# Edits to a minibinder against a bacterial (2Fe-2S)-binding protein

Target, a bacterial (2Fe-2S)-binding protein or one domain of it: MPTVSVKNAQTAENTTPTERSFEVNEGELMFDGLDRQGCTLPHGCLAGSCGSCRVEILEGVENISPPSAIERNTIEALIAEYNQKYGEDHVKGKTIRLSCRTKVNGNVVIEALKS

Starting binder: SPEFFENPDLESEDYVEEFAMLAEDIAEEFIDYLERRGVSLRRSRRFFRRALRLLNRIIEEYERAGEFLPGQEEWYEQALKVREVVRRWLRENQ

Predicted starting complex, target first:
């Protein structure tokens, strides 16, 4: 079974992120697989238009579904928002996905992104 | 895009999404294309009903949120236009 490893980004303390791993079904949506096991990522519309379920893919990009049209456009909008708020270097080089739209087919390491 | 037209996969949810995100004039060209290819009315109706359901959901999400990320307002306006194209076609091809 594929494993989603979630890095815990504790922003209030200078602690090393704690990684928690969750087994999900092959082809299952990342958000759903985590949520049914008590790991509920930030979310909103869940259809992928609002961008609230945003995550960074740290490892295993080859093990997840490619983004479809709705997700791609929302990702572009999210990048534009980050660039406006924090400058172009803030998300440069990051692989941003929507956990509510991403199917998991193999092991992946992620971290939730803050707005 | 030309790639969208070359290998239509009318049963794919991803393909329905690609259609729903087209510009209005391209969506109209695709409708004409399916007719020229001789795609059965039944298959076309099934595809466009699925597209309509998706477009309704997208539009409702944007309207419910009340705020747009950069660039999404244009997307919303485009979705409204494509929905009207689809609704008109479905009315004419019952």
């Amino acid at each position: 079974m594929p494993t989603v490893s979630v890095k815990n980004a504790q922003t209030a303390e200078n602690t090393t992120p704690t990684e928690r791993s969750f087994e999900v079904n092959e082809g299952e949506l990342m958000f759903d697989g985590l949520d049914r096991q008590g790991c509920t990522l930030p979310h909103g519309c869940l259809a992928g238009s609002c961008g609230s379920c945003r995550v960074e893919i740290l490892e295993g990009v080859e093990n997840i579904s490619p983004p479809s049209a709705i997700e791609r456009n929302t990702i572009e909008a999210l990048i534009a928002e980050y660039n406006q708020k924090y400058g172009e270097d803030h998300v440069k080089g990051k692989t941003i996905r929507l956990s509510c739209r991403t199917k998991v087919n193999g092991n992946v390491v992620i971290e939730a992104l803050k707005s | 895009s030309p790639e969208f037209f070359e290998n239509p996969d009318l049963e794919s949810e991803d393909y329905v999404e690609e259609f729903a995100m087209l510009a209005e004039d391209i969506a109209e060209e695709f409708i004409d294309y399916l007719e020229r290819r001789g795609v059965s009315l039944r298959r076309s109706r099934r595809f466009f009903r699925r597209a309509l359901r998706l477009l309704n959901r997208i539009i409702e999400e944007y309207e419910r949120a009340g705020e747009f990320l950069p660039g999404q307002e244009e997307w919303y306006e485009q979705a409204l236009k494509v929905r009207e194209v689809v609704r008109r076609w479905l009315r004419e091809n019952q």

All structures and outcomes here were computed by a prediction model, and real binding may differ.

## 1. Leu69 and Pro70

The mutant p.Leu69Met + p.Pro70Arg was predicted to diminish binding sharply. In the starting binder, these loop residues lay along a target helix, Leu69 against Ala77 and Leu78, and Pro70 against Ala80, Glu81 and Gln84. The mutant could not be placed reliably. Two flexible side chains may have loosened the loop, but their effects were not separated.

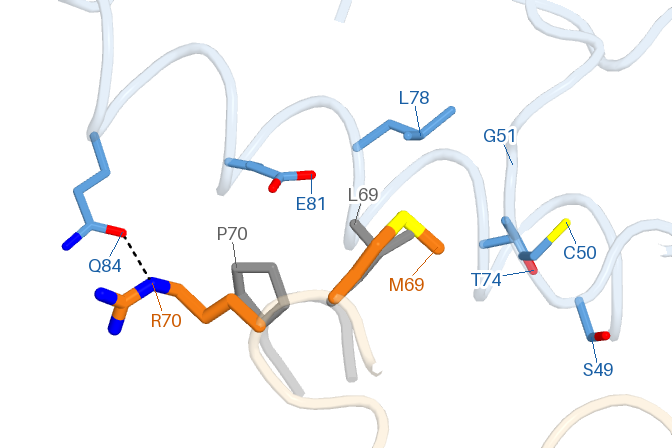
Close-up of p.Leu69Met + p.Pro70Arg near target Leu78, Glu81 and Gln84, with old side chains gray, new ones orange and target residues blue. Dashes in these pictures mark polar contacts in a single prediction; the description keeps to bonds found in a majority of the models.

## 2. Leu54, Arg57 and Leu69

With p.Leu54Phe + p.Arg57Met + p.Leu69Val, computed binding went down steeply. In binder helix 4, Leu54 had rested against target Ile70, while Arg57 only grazed target Ala47. No dependable binding arrangement emerged. Valine may have been too short to replace Leu69, although the other edits could also have contributed.

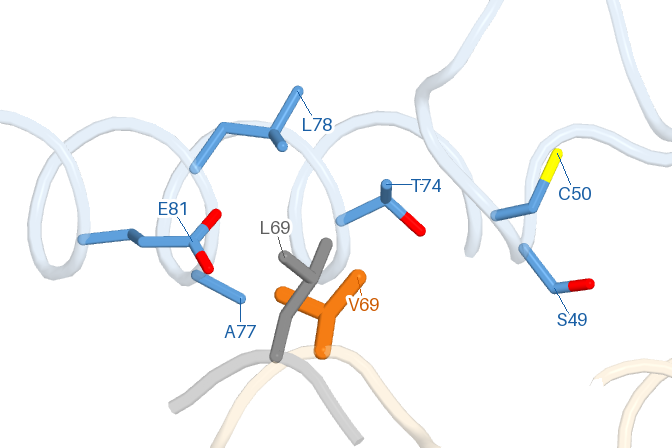
The p.Leu69Val edit near target Ala77 and Leu78.

## 3. Ile58 and Glu61

The calculation favored p.Ile58Val + p.Glu61Asp, which became the parent sequence. Both edits shortened side chains in binder helix 4. Val58 kept the nonpolar contact with target Ile70. Asp61 gave up glutamate's contacts with target Cys45 and Ala47, but retained the hydrogen bond to Ser49 and nestled against that serine. Shorter side chains may have fitted more comfortably, though neither edit was tested alone.

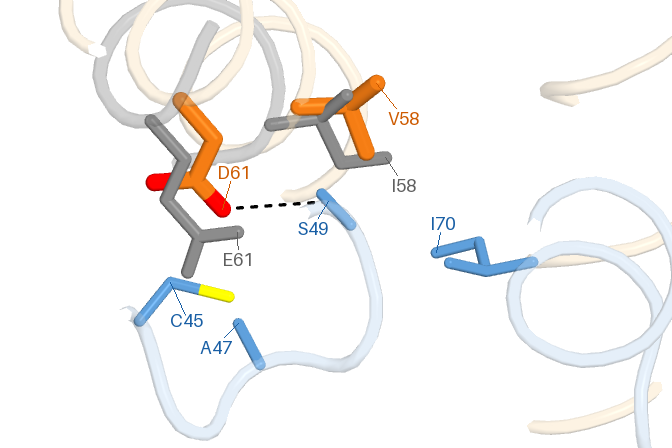
The edits p.Ile58Val + p.Glu61Asp with target Cys45, Ala47, Ser49 and Ile70.

## 4. Leu69 and Gln72

The pair p.Leu69Ile + p.Gln72Leu was predicted to be strongly deleterious. Ile69 still met target Ala77 and Leu78 and added Cys50. In binder helix 5, Leu72 touched target Ala77, but its nonpolar side chain could not make glutamine's hydrogen bond to the target Ser49 backbone. The binder shifted, separating its Asp61 from target Ser49 and its Pro70 from target Ala80. Losing the polar anchor plausibly contributed.

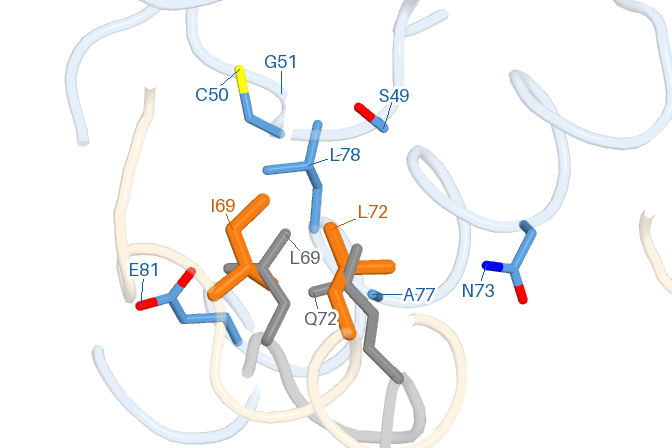
The edits p.Leu69Ile + p.Gln72Leu near target Ser49, Cys50, Ala77 and Leu78.

## 5. Ser44, Leu54 and Glu74

Computed binding fell with p.Ser44Arg + p.Leu54Ile + p.Glu74Ile. Binder positions 44 (helix 4) and 74 (helix 5) had no consistent target contact before or after. Ile54 only brushed target Ile70, where leucine had sat firmly, but this change could not be singled out as the cause.

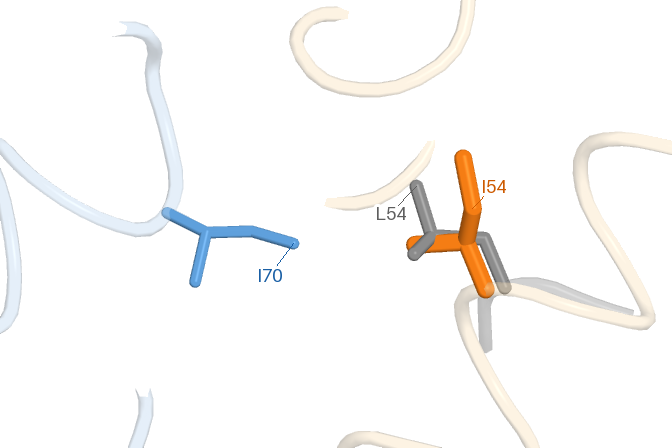
The p.Leu54Ile edit beside target Ile70.

## 6. Asp14, Leu69 and Gln72

The mutant p.Asp14Gln + p.Leu69Phe + p.Gln72Glu was heavily disfavored by the calculation, and its placement was uncertain. Asp14, in binder helix 2, had only skimmed target Ser68. The other edits enlarged the loop's leucine and replaced the amide bonded to the target Ser49 backbone with a carboxylate, which normally cannot donate a hydrogen bond.

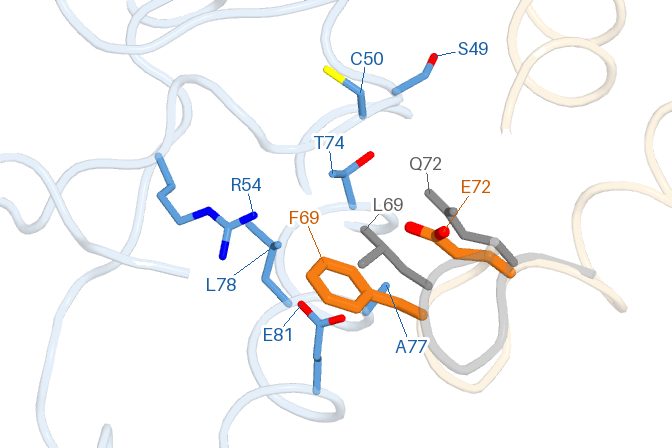
The edits p.Leu69Phe + p.Gln72Glu laid onto the parent's pose, near target Ser49, Ala77 and Leu78.

## 7. Leu69

On its own, p.Leu69Phe was predicted to diminish binding greatly. Leucine's fit against target Ala77 and Leu78 gave way to a complex that could not be modelled with confidence. This edit alone was thus enough for a large loss, perhaps because a rigid ring suited the site poorly.

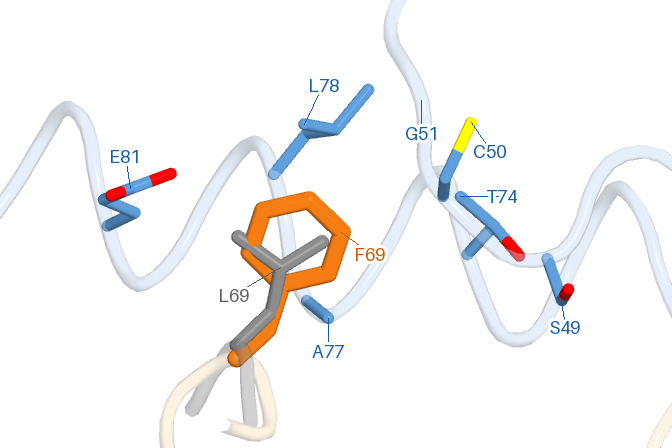
The p.Leu69Phe edit near target Cys50, Ala77 and Leu78.

## 8. Leu54 and Pro70

Computed binding dropped far below that of the parent sequence with p.Leu54Ser + p.Pro70Trp, and no reliable pose was found. Serine removed nonpolar surface facing target Ile70, while bulky tryptophan replaced the compact proline beside target Ala80 and Glu81. Either could have been responsible.

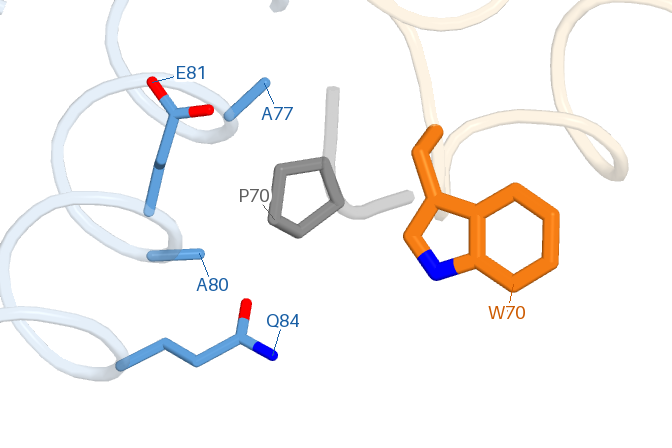
The p.Pro70Trp edit laid onto the parent's pose, near target Ala80, Glu81 and Gln84.

## 9. Leu69

The edit p.Leu69His was predicted to be highly deleterious. Histidine stayed against target Ala77 and Leu78 and formed hydrogen bonds to Glu81 and the Cys50 backbone. Binder Gln72 gained contact with target Ala77, while binder Asp61 sat less snugly against target Ser49. The new bonds apparently did not compensate for putting a polar ring on a largely nonpolar patch.

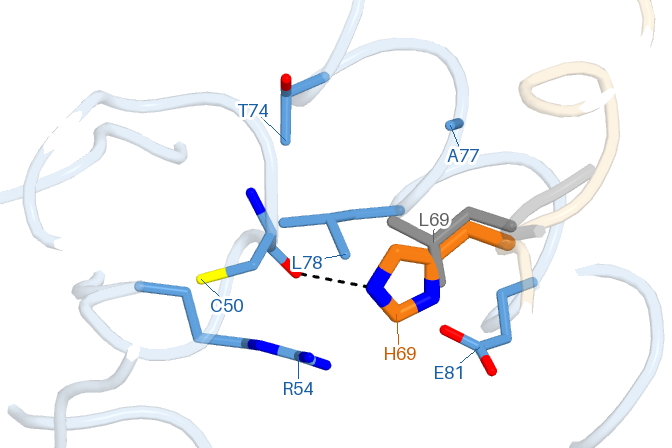
The p.Leu69His edit with target Cys50, Ala77, Leu78 and Glu81.

## 10. Trp75

The edit p.Trp75His was predicted to boost binding and was carried forward. In binder helix 5, tryptophan had leaned on target Asn73, which histidine scarcely reached. Binder Arg57 and Glu60 now met target Leu46, and binder Asp61 met target Cys45 but lost its hydrogen bond to Ser49. Removing the large indole may have let helix 4 settle differently.

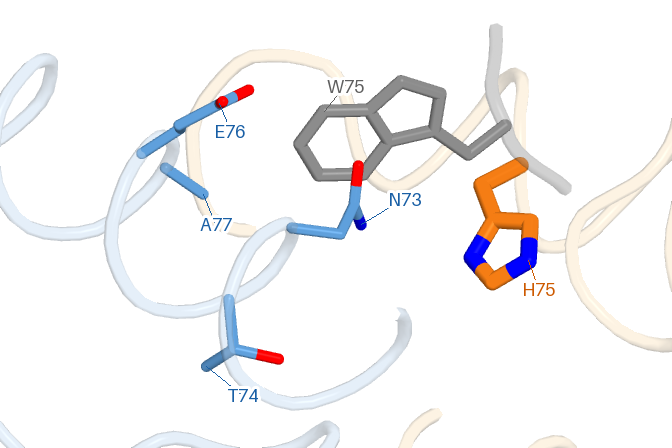
The p.Trp75His edit near target Asn73 and Ala77.

## 11. Glu28, Arg43 and His75

The calculation disfavored p.Glu28Arg + p.Arg43Glu + p.His75Phe. Phe75 restored close contact with target Asn73. The charge reversals, in binder helices 3 and 4, involved positions with no lasting target contact before or after. The contacts did not explain the decline.

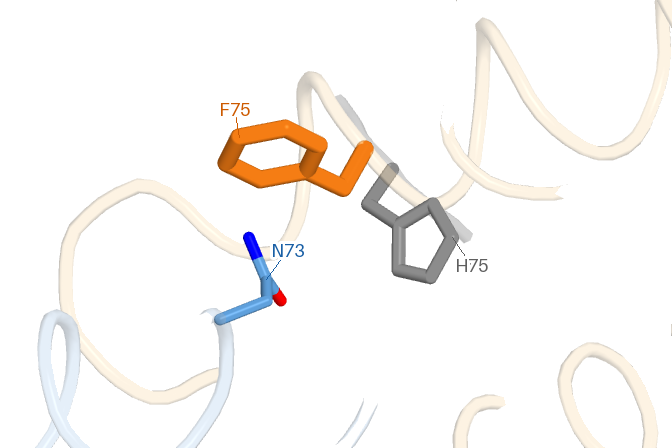
The p.His75Phe edit beside target Asn73.

## 12. Leu69

Applied to the parent sequence carrying His75, p.Leu69Phe sent computed binding sharply down. The ring kept leucine's contacts with target Ala77, Leu78 and Glu81 and added Cys50. However, binder Gln72 switched its hydrogen bond from the target Ser49 backbone to Asn73, suggesting that the extra bulk disturbed this neighboring anchor.

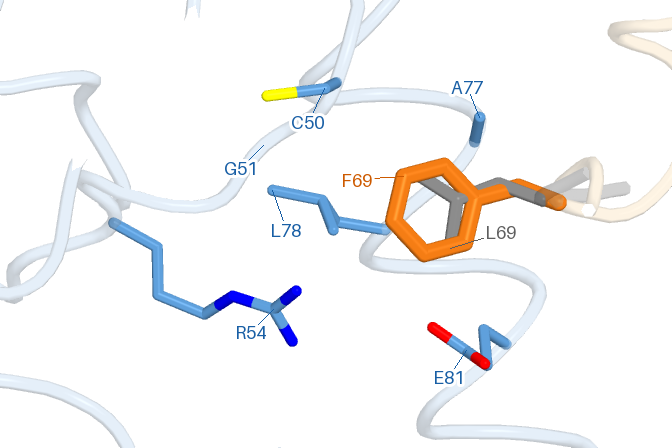
The p.Leu69Phe edit with target Cys50, Ala77, Leu78 and Glu81.

## 13. Asn7 and Arg43

The mutant p.Asn7Arg + p.Arg43Glu was predicted to be deleterious. Neither binder position 7, in a loop, nor 43 engaged the target consistently. Even so, binder Arg57 and Glu60 lost contact with target Leu46, and binder Asp61 lost a hydrogen bond to its backbone. The effect was presumably indirect. Both mutants containing p.Arg43Glu did worse, but that edit was never isolated.

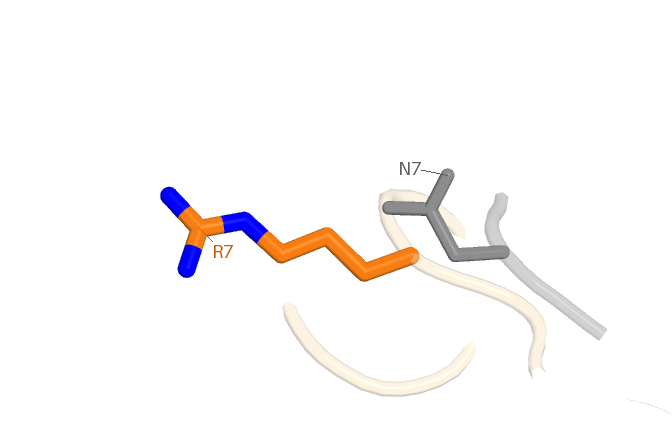
The p.Asn7Arg edit, with no target residue close enough to be drawn.

## 14. Met21

The edit p.Met21Ile was predicted to be neutral, and the parent sequence was kept. In binder helix 2, methionine had spanned target Ala69, Ile70 and Asn73, whereas the shorter isoleucine reached only Ala69. Binder His75 closed in on target Asn73, possibly offsetting the loss.

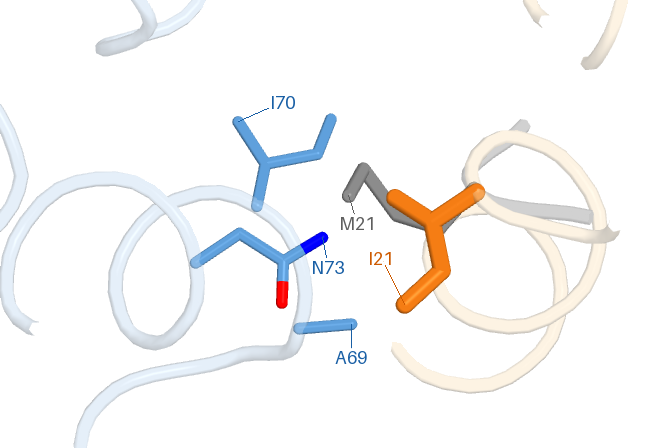
The p.Met21Ile edit with target Ala69, Ile70 and Asn73.

## 15. Leu54, Ala65 and His75

Computed binding went up with p.Leu54Ile + p.Ala65Met + p.His75Phe, making this the parent sequence. In the binder loop, Met65 reached target Cys50, where alanine had made no regular contact. Phe75 sat against target Asn73, while Ile54 loosened contact with target Ile70.

Elsewhere, binder Asp61 regained its hydrogen bond to target Ser49, and binder Pro70 met target Gln84. Binder Met21 left target Asn73, and binder Arg57 and Glu60 left target Leu46. Since Ile54 and Phe75 had each appeared in disfavored mutants, the long, nonpolar Met65 was a plausible source of the gain, but it was not tested alone.

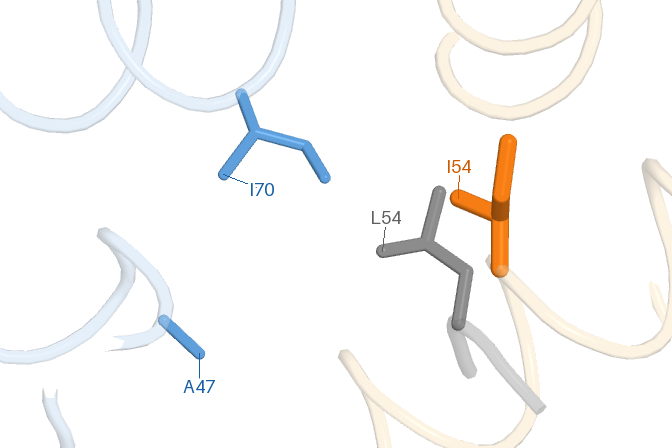
The p.Leu54Ile edit near target Ala47 and Ile70.

## 16. Pro70, Gln72 and Phe75

The combination p.Pro70His + p.Gln72Ile + p.Phe75Asn was predicted to diminish binding severely. His70 kept contact with target Glu81 and hydrogen-bonded to Gln84, but no longer covered Ala80. Ile72 stayed against target Ala77 without the bond to the Ser49 backbone, and Asn75 hardly reached target Asn73. Any of these losses could have mattered.

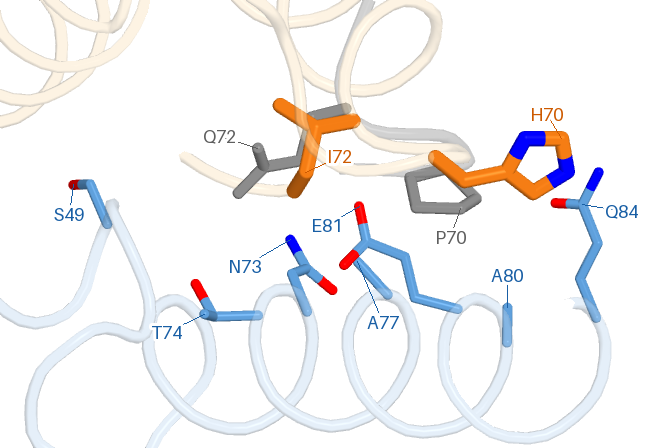
The edits p.Pro70His + p.Gln72Ile near target Ser49, Ala77, Ala80, Glu81 and Gln84.

## What the predictions favor for this target

The best design was mutant 15, with a confidently modelled interface and far better predicted binding than the starting binder. Overall, it carried p.Leu54Ile + p.Ile58Val + p.Glu61Asp + p.Ala65Met + p.Trp75Phe.

Final binder: SPEFFENPDLESEDYVEEFAMLAEDIAEEFIDYLERRGVSLRRSRRFFRRALRILNRVIEDYERMGEFLPGQEEFYEQALKVREVVRRWLRENQ

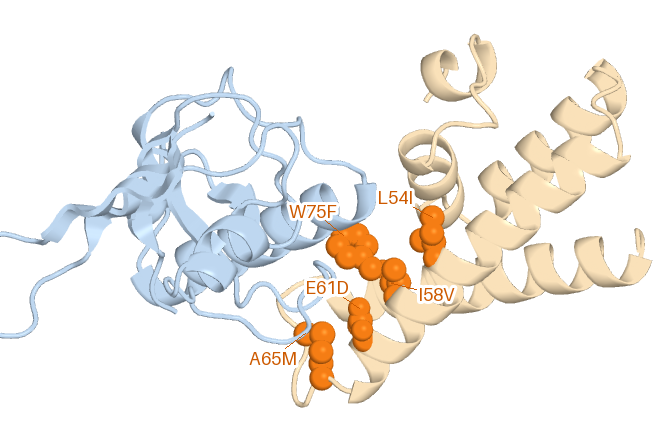
The whole final complex, with the target pale blue, the binder pale orange and side chains that differ from the start as orange spheres.

Along the target helix from Ala77 to Gln84, the predictions favor compact nonpolar residues, namely binder Leu69 and Pro70. Every mutant altering either fared far worse, although only phenylalanine and histidine at 69 were tested alone.

At the target's Ser49 and Cys50 loop, they favor a hydrogen-bond donor, binder Gln72, for the Ser49 backbone. The best design also placed a short acid, Asp61, and an aromatic, Tyr62, against that serine, with flexible Met65 against Cys50.

Around target Ala69 and Ile70, binder Met21 and Val58 supplied nonpolar cover, and isoleucine was tolerated at 21. Facing target Asn73, a medium-sized ring at binder position 75 appears suitable: histidine outperformed tryptophan, and phenylalanine featured in the best design.

Two binder acids were never edited, so their importance is inferred from contacts. Glu17 hydrogen-bonded to target Ser68 and the Ala69 and Ile70 backbone and formed a salt bridge with Arg101, while Glu18 paired with target Arg72. Binder Arg57 remained near the like-charged target Arg101, a possible liability.

The predictions argue against rings at binder position 69, against removing the donor at 72, and against assuming that distant charge changes are harmless or that added contacts mean a better fit.